The target was the bacterial enamine deaminase RidA.

Target sequence: MQKRTIDSWKWAEGTNSVQAVEIKQCEGTLYCSGQVAIDANGIPSSGNMREQFIQTTQNLEQLIKESGYECNGIVRLNVYTTSNNEFFSSCVDLYQGWIQKHNIKQATTLIEVAGLFAGLTIELEATVVK

Starting antibody Fv, numbered sequentially along each chain: VH: QVQLQQSGADLVRPGASVKLSCTASGFNLTRHAMHWVKQRPEQGLEWIGRILEYYDNRKYAPKFQDKATLTADTSSNTAYLQLSSLTSEDTAVYYCGRLNGRASWGQGTTLTVSS VL: DIVMTQSQKLMSTSVGDRVSITCKASQIVGFGHAWYQQKPGQSPKPLIYLGSMRFTGVPDRFTGSGSGTDFTLTINNVQSDDLADYFCLQYISDGLTFGAGTKLELK

Folding the sequences together gives this model.
Amino acid sequence: MQKRTIDSWKWAEGTNSVQAVEIKQCEGTLYCSGQVAIDANGIPSSGNMREQFIQTTQNLEQLIKESGYECNGIVRLNVYTTSNNEFFSSCVDLYQGWIQKHNIKQATTLIEVAGLFAGLTIELEATVVK
Amino acid sequence: QVQLQQSGADLVRPGASVKLSCTASGFNLTRHAMHWVKQRPEQGLEWIGRILEYYDNRKYAPKFQDKATLTADTSSNTAYLQLSSLTSEDTAVYYCGRLNGRASWGQGTTLTVSS
Amino acid sequence: DIVMTQSQKLMSTSVGDRVSITCKASQIVGFGHAWYQQKPGQSPKPLIYLGSMRFTGVPDRFTGSGSGTDFTLTINNVQSDDLADYFCLQYISDGLTFGAGTKLELK
């Protein structure tokens, strides 16, 4: 597998994403459903966005591992929030830490949405390669 | 109430090491990125680094890569800044803090390095 | 490294005045910009985050404006309690850089 990152704009340095990721000759591609803060019994979190972010990343990590992939293989990440202001004020340190823990080099879209399943406030959707 | 309580002023000799502490109340310190900054007399703030213990990650400004070590202890809810091979250049006030929408900073620790 | 430049080191003002303190970043920092106040012997106190959002307890006479590379802290109806040093900082990257500060004092 050949992975190439493209980082065309200086302003984007340190944003915890790259402008594009090119993949050639990968062994597999995993398209994950969006993950939210729901436990194994289908019970949604009653926590705030910060608590939901932690549980959402745990759920995403588990899904990727169970599928025979690794989080460092994430090449595309969509982040859906019900409030971008809340995300940047209360979650961004965890987000940066999670990206660094797994050495993720990914193209990212972060957008604010009107609502998420079960009144939850954050959702992560990954595309992973190996 | 969120508070960060830093260790008291310290006077040390050149060549020694020191470990400064920053204890949180009102939140779980290990689940936040905790930053350390240095302020020399009549100078601005200089970022040393940060620790996010939950993800076992540390990042240091290049100037401090070989000077500073950041650790944290979950049981005491305390972050530590260790400074090694002290010189007069290390005489400063050191602050710990967190960012985000509820930013909070400790009261500072004055370190004096004197022969 | 992103350099934060506060071109004025010292500004003299009077109680009741309107003061604007400027900060220029060497590259775009977008909304990853903040303002802090510091009085002698005290820790830095947060004023503005995300470029324009006031921290809890900061009076509305403090306003942050600007985007990209050019940011301004405006203090309307200056009070004697506002006499302090003011620092800008960026936190768009996973590393902070600070302006050198602007001291606000009475004429």
């Amino acid at each position: 597998m050949q992975k190439r990152t493209i980082d065309s704009w200086k302003w984007a340095e340190g944003t915890n994403s790259v402008q594009a990721v090119e993949i050639k000759q990968c062994e597999g591609t995993l398209y994950c459903s969006g993950q939210v803060a729901i436990d194994a019994n289908g019970i949604p979190s009653s926590g705030n966005m910060r608590e939901q972010f932690i549980q959402t990343t745990q759920n995403l990590e588990q899904l990727i591992k169970e599928s025979g992939y690794e989080c460092n293989g994430i090449v595309r990440l969509n982040v859906y929030t019900t409030s971008n202001n809340e995300f940047f004020s209360s979650c961004v340190d965890l987000y940066q830490g999670w990206i660094q823990k797994h050495n993720i080099k990914q193209a990212t879209t972060l957008i604010e949405v009107a609502g998420l399943f079960a009144g939850l406030t954050i959702e992560l959707e990954a595309t992973v390669v190996k | 109430q969120v508070q960060l309580q830093q260790s008291g002023a310290d006077l040390v000799r050149p060549g020694a090491s020191v470990k400064l502490s920053c204890t949180a109340s009102g939140f779980n310190l290990t689940r936040h990125a905790m930053h350390w900054v240095k302020q020399r007399p009549e100078q601005g703030l200089e970022w040393i680094g940060r620790i996010l213990e939950y993800y076992d990650n540390r990042k240091y400004a290049p100037k401090f890569q070989d000077k500073a070590t950041l650790t944290a202890d979950t049981s005491s809810n305390t972050a530590y800044l260790q400074l090694s091979s002290l010189t007069s250049e290390d005489t400063a006030v050191y602050y710990c803090g967190r960012l985000n929408g509820r930013a909070s900073w400790g009261q500072g620790t004055t370190l004096t390095v004197s022969s | 490294d992103i350099v934060m430049t506060q071109s004025q080191k010292l500004m003299s003002t009077s109680v009741g005045d309107r003061v604007s303190i400027t900060c220029k970043a060497s590259q775009i920092v977008g909304f990853g910009h903040a303002w802090y106040q510091q009085k002698p012997g005290q820790s830095p106190k947060p004023l503005i985050y995300l470029g324009s959002m006031r921290f809890t307890g900061v009076p509305d006479r403090f306003t942050g404006s600007g985007s990209g590379t050019d940011f301004t802290l405006t203090i309307n109806n200056v009070q004697s309690d506002d006499l302090a040093d003011y620092f800008c900082l960026q936190y768009i990257s996973d590393g902070l850089t600070f302006g050198a500060g602007t001291k606000l004092e009475l004429k």

All structures and substitution effects described here were computed by prediction, not measured.

## Trial 1: VH Arg31 and Leu52

Changing VH arginine 31 to proline and VH leucine 52 to phenylalanine was expected to hurt greatly. Arg31 had made a backbone hydrogen bond to target Arg50 and rested against target Ile54, while Leu52 met target Leu94. The variant could not be placed reliably. Proline may have distorted CDR-H1, although this trial did not separate the substitutions.

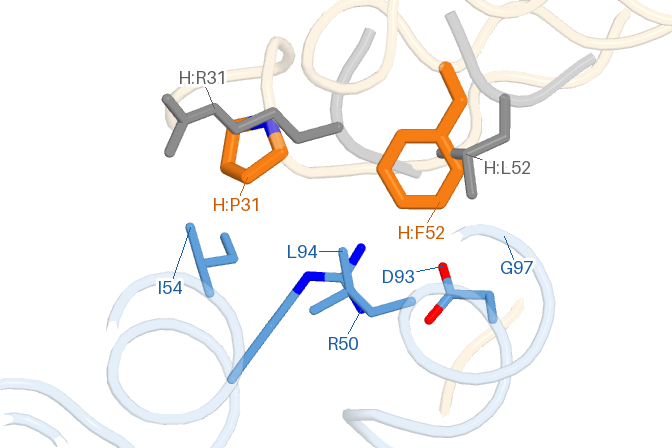
VH arginine 31 to proline and leucine 52 to phenylalanine, with old side chains gray, new ones orange, and target residues, including Arg50, Ile54 and Leu94, blue. In every panel, a dashed line is a polar contact in that particular model; the text follows the consensus of the predictions, so the two can differ.

## Trial 2: VH Tyr55

VH tyrosine 55 to phenylalanine left predicted binding about the same, and the starting design remained the incumbent. Either ring lay against target Leu94, Gly97, Trp98 and Lys101, suggesting that this largely nonpolar patch had little need of the hydroxyl.

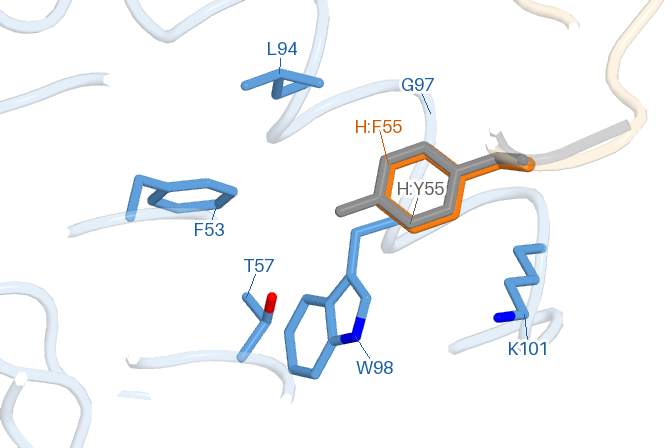
VH tyrosine 55 to phenylalanine, with target Leu94, Gly97, Trp98 and Lys101.

## Trial 3: VL Ser93

VL serine 93 to glutamate gave a poorer predicted binder. Serine had only grazed target Glu13, Gly14 and Gln96, whereas glutamate brought a negative charge close to that of Glu13. Repulsion probably outweighed the contacts gained elsewhere, between VH Asn57 and target Gln100 and between VH Asn100 and target Ser90.

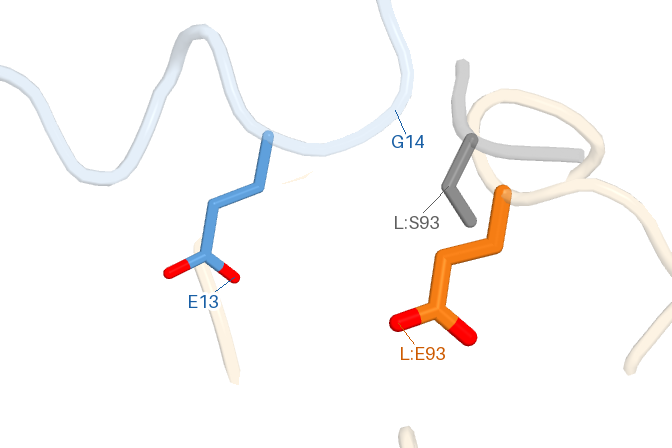
VL serine 93 to glutamate, with target Glu13 and Gly14.

## Trial 4: VH Tyr54 and VL Ile28

A variant combining VH tyrosine 54 to threonine with VL isoleucine 28 to threonine came out far behind in the prediction. Tyr54 had touched target Ile54 and hydrogen-bonded to target Gln58, and Ile28 had leaned on target Trp11. No dependable complex emerged. Threonine plausibly lacked the tyrosine's reach, but either substitution could have contributed.

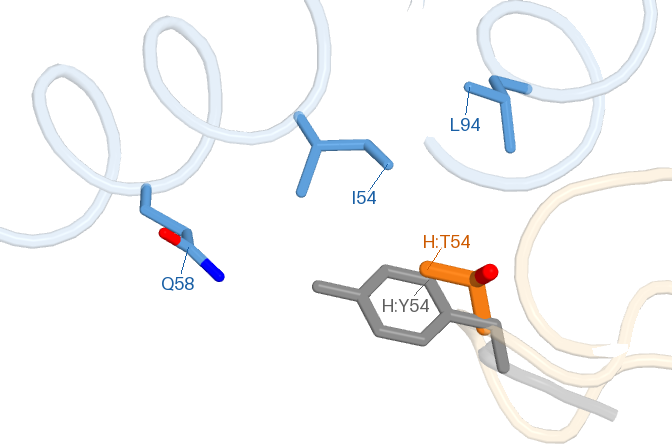
VH tyrosine 54 to threonine, with target Ile54, Gln58 and Leu94.

## Trial 5: VH Arg31 and VL Ile92

Together, VH arginine 31 to asparagine and VL isoleucine 92 to leucine made little difference to predicted binding and were not kept. Asn31 preserved the backbone hydrogen bond to target Arg50 but lost contact with target Ile54. Leu92 settled against target Gly14, which isoleucine had only brushed. These changes may have been minor or may have cancelled.

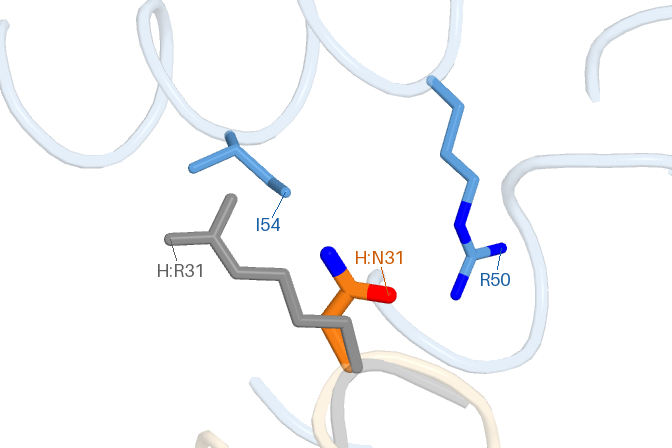
VH arginine 31 to asparagine, with target Arg50 and Ile54.

## Trial 6: VH Asn57

The design carrying VH asparagine 57 to phenylalanine was predicted to bind much more weakly. Asn57 had hydrogen-bonded to the backbone of target Gly97. The variant's placement was uncertain, but a bulky ring may not have fitted so close to the target helix.

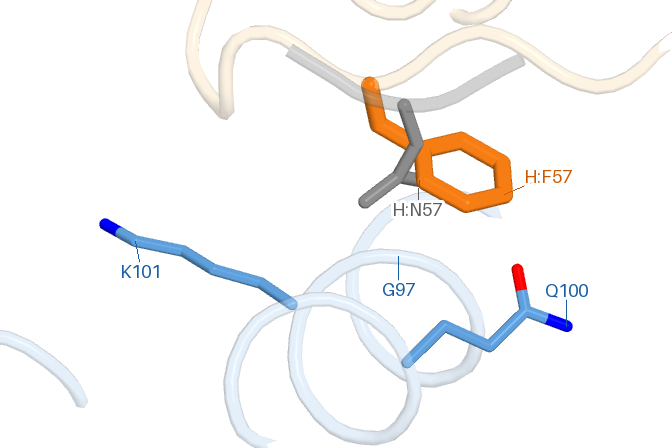
VH asparagine 57 to phenylalanine, with target Gly97, Gln100 and Lys101.

## Trial 7: VH Arg31 and VL Ile28

VH arginine 31 to aspartate, paired with VL isoleucine 28 to valine, came out level in the prediction, so the incumbent stayed. Asp31 gave up target Ile54 but retained the backbone hydrogen bond to target Arg50, a link that survived even charge reversal. The smaller, still nonpolar Val28 continued to reach target Trp11.

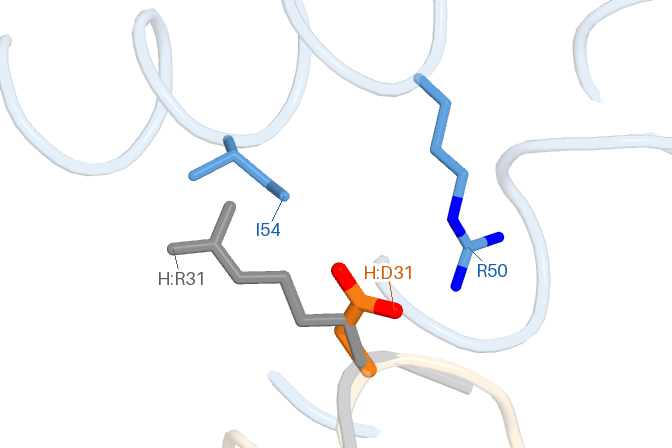
VH arginine 31 to aspartate, with target Arg50 and Ile54.

## Trial 8: VH Leu52 and VL Ile28

VH leucine 52 to proline and VL isoleucine 28 to leucine produced a far poorer predicted binder. The original side chains had met target Leu94 and Trp11, respectively, and the new contacts could not be established. Proline, which constrains the backbone, seemed a likelier cause than the conservative VL change, though neither was tested alone.

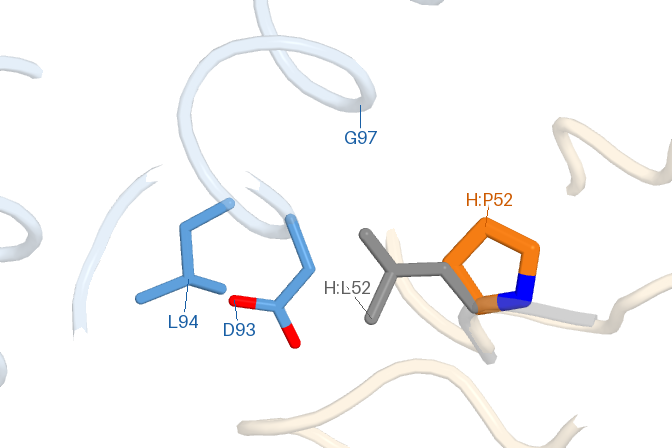
VH leucine 52 to proline, overlaid on the incumbent's pose, with target Asp93, Leu94 and Gly97.

## Trial 9: VH Asn57

VH asparagine 57 to alanine was expected to help greatly, and this variant became the incumbent. The hydrogen bond to target Gly97 gave way to packing between the alanine and target Gln100, which also gained a hydrogen bond with the backbone of VH Arg58. Farther away, VH Asn100 shifted from target Ser89 to Asp93, and VL Gln27 bonded to the backbone of target Trp11.

A methyl group probably let CDR-H2 sit more snugly against the helix, a reading consistent with phenylalanine's poor showing here. Close fit apparently mattered more than the original hydrogen bond.

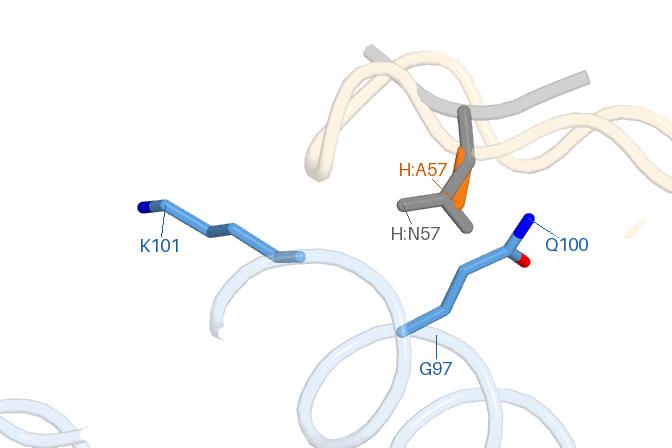
VH asparagine 57 to alanine, with target Gly97, Gln100 and Lys101.

## Trial 10: VH Tyr55 and VL Asp94

Changing VH tyrosine 55 to arginine and VL aspartate 94 to glutamine put the design far behind the new incumbent in the prediction. Tyr55 had covered the patch around target Leu94 and Trp98, while Asp94 touched target Gln96 and shared a backbone hydrogen bond with target Gly14. Charged arginine may have suited the nonpolar patch poorly, but with paired substitutions and no trustworthy structure, the cause remained open.

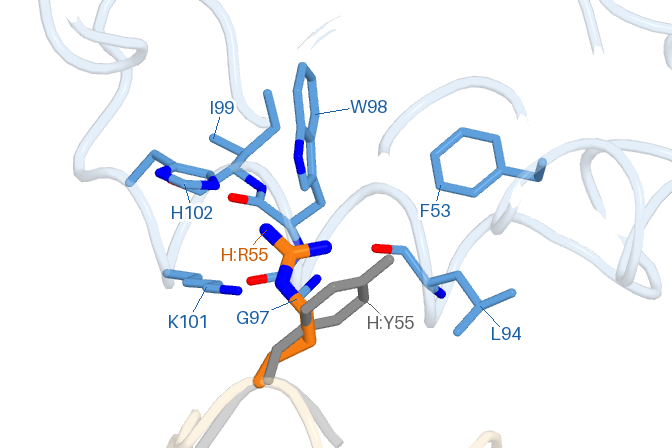
VH tyrosine 55 to arginine, overlaid on the incumbent's pose, with target Leu94, Gly97, Trp98 and Lys101.

## Trial 11: VH Tyr55 and Gly101

The combination of VH tyrosine 55 to isoleucine and VH glycine 101 to asparagine was expected to hurt severely. Tyr55 had spanned target Leu94, Gly97, Trp98 and Lys101, and Gly101 had bonded backbone to backbone with target Ser89. The variant found no reliable orientation. Branched isoleucine was perhaps a poor replacement for a broad, flat ring.

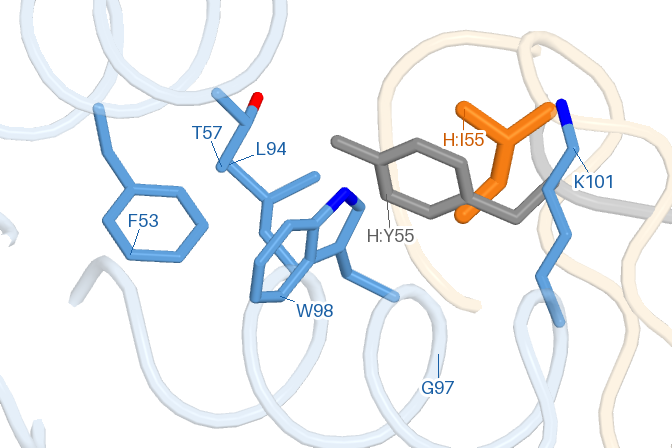
VH tyrosine 55 to isoleucine, with target Leu94, Gly97, Trp98 and Lys101.

## Trial 12: VH Gly101 and VL Gly30

A design with VH glycine 101 to asparagine and VL glycine 30 to phenylalanine was predicted to bind more tightly and became the incumbent. Asn101 kept the backbone hydrogen bond to target Ser89 and added packing against target Ser89 and Ser90. Phe30 met target Trp11, where glycine had made no lasting contact. VH Asn100 returned from target Asp93 to Ser89 and bonded to the backbone of target Phe88, against which VL Leu50 also packed. VL Gln27 lost its contacts with target Trp11.

Both new side chains plausibly filled space with matching chemistry, polar against serines and aromatic against tryptophan, but neither could be credited alone. The tolerance of Asn101 here pointed to Ile55 as the likelier problem in trial 11.

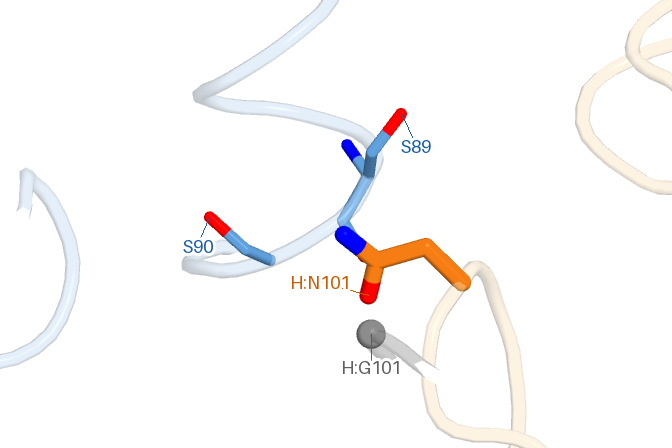
VH glycine 101 to asparagine, with target Ser89 and Ser90.

## Trial 13: VH Arg31 and Arg102

VH arginine 31 to phenylalanine and VH arginine 102 to glutamine were together expected neither to help nor to hurt, and were not retained. Phe31 reproduced the contacts with target Arg50 and Ile54. Gln102 removed a positive charge near target Arg50 but scarcely reached that residue, so relieving the apparent repulsion brought no evident net gain.

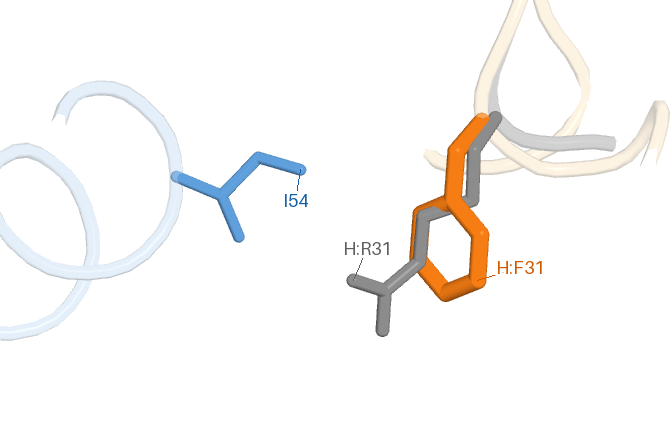
VH arginine 31 to phenylalanine, with target Ile54.

## Trial 14: VH Leu52

VH leucine 52 to phenylalanine gave a comparable predicted binder, leaving the incumbent in place. The ring kept contact with target Leu94 and extended to target Asp93 without apparent benefit. Although the background had changed, this tolerance further implicated Pro31 in trial 1.

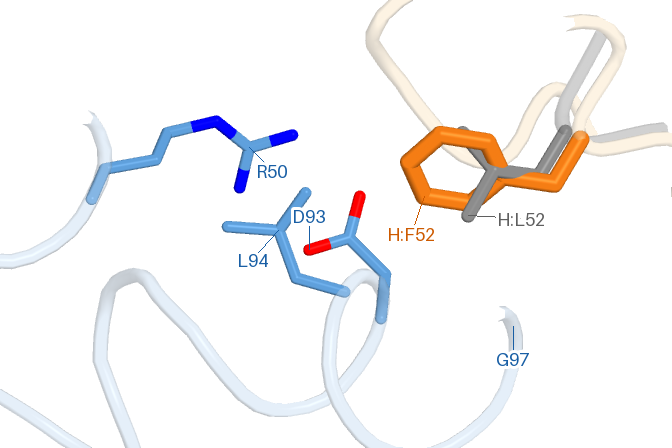
VH leucine 52 to phenylalanine, with target Asp93 and Leu94.

## Trial 15: VH Arg58

After VH arginine 58 to isoleucine, predicted binding was essentially unchanged, and the incumbent stood. The hydrogen bond to target Gln100 persisted, presumably because it came from the binder's backbone. An added contact between VH Ala57 and target Gly97 made no clear difference.

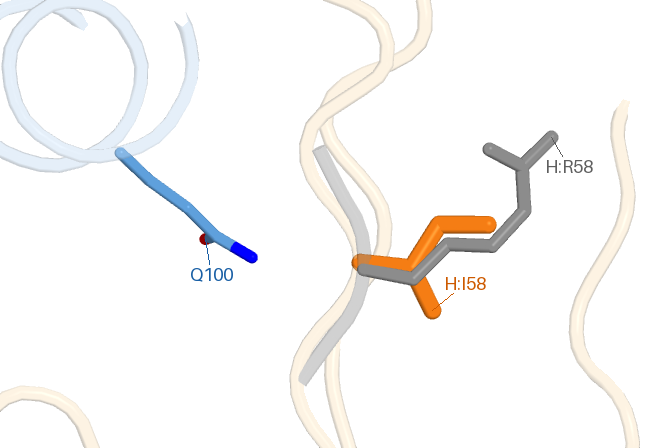
VH arginine 58 to isoleucine, with target Gln100.

## What the predictions favored

The best design came from trial 12 and was predicted to bind far more tightly than the starting Fv. It carried VH asparagine 57 to alanine, VH glycine 101 to asparagine and VL glycine 30 to phenylalanine.

Final sequence: VH: QVQLQQSGADLVRPGASVKLSCTASGFNLTRHAMHWVKQRPEQGLEWIGRILEYYDARKYAPKFQDKATLTADTSSNTAYLQLSSLTSEDTAVYYCGRLNNRASWGQGTTLTVSS VL: DIVMTQSQKLMSTSVGDRVSITCKASQIVFFGHAWYQQKPGQSPKPLIYLGSMRFTGVPDRFTGSGSGTDFTLTINNVQSDDLADYFCLQYISDGLTFGAGTKLELK

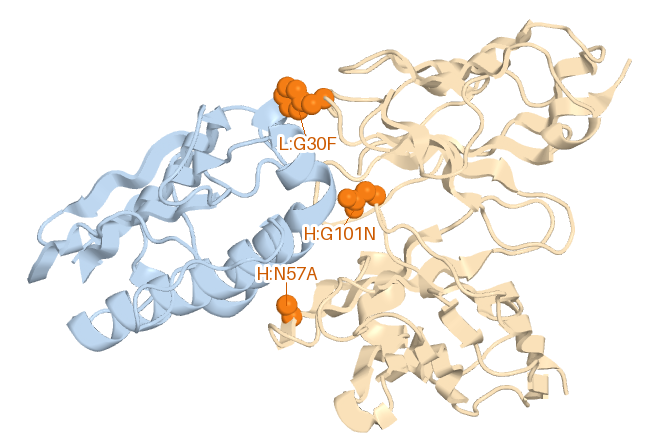
The final complex, with the target pale blue, the binder pale orange and the substituted side chains as orange spheres.

Along the target helix bearing Leu94 and Gln100, the predictions favored a small residue at VH 57, an aromatic ring at VH 55, and leucine or phenylalanine at VH 52. They supported keeping VH Tyr54 against target Ile54 and Gln58, though it was only changed as part of a pair. VH Asn101 beside target Ser89 and Ser90 was favored jointly with VL Phe30 on target Trp11, which also accepted isoleucine or valine at VL 28. VH 31 and 58 hydrogen-bonded through their backbones and tolerated quite different side chains.

The predictions argued against bulk at VH 57 and a negative charge at VL 93 near target Glu13. Less directly, the paired substitutions warned against proline at VH 31 or 52 and against losing the ring at VH 55.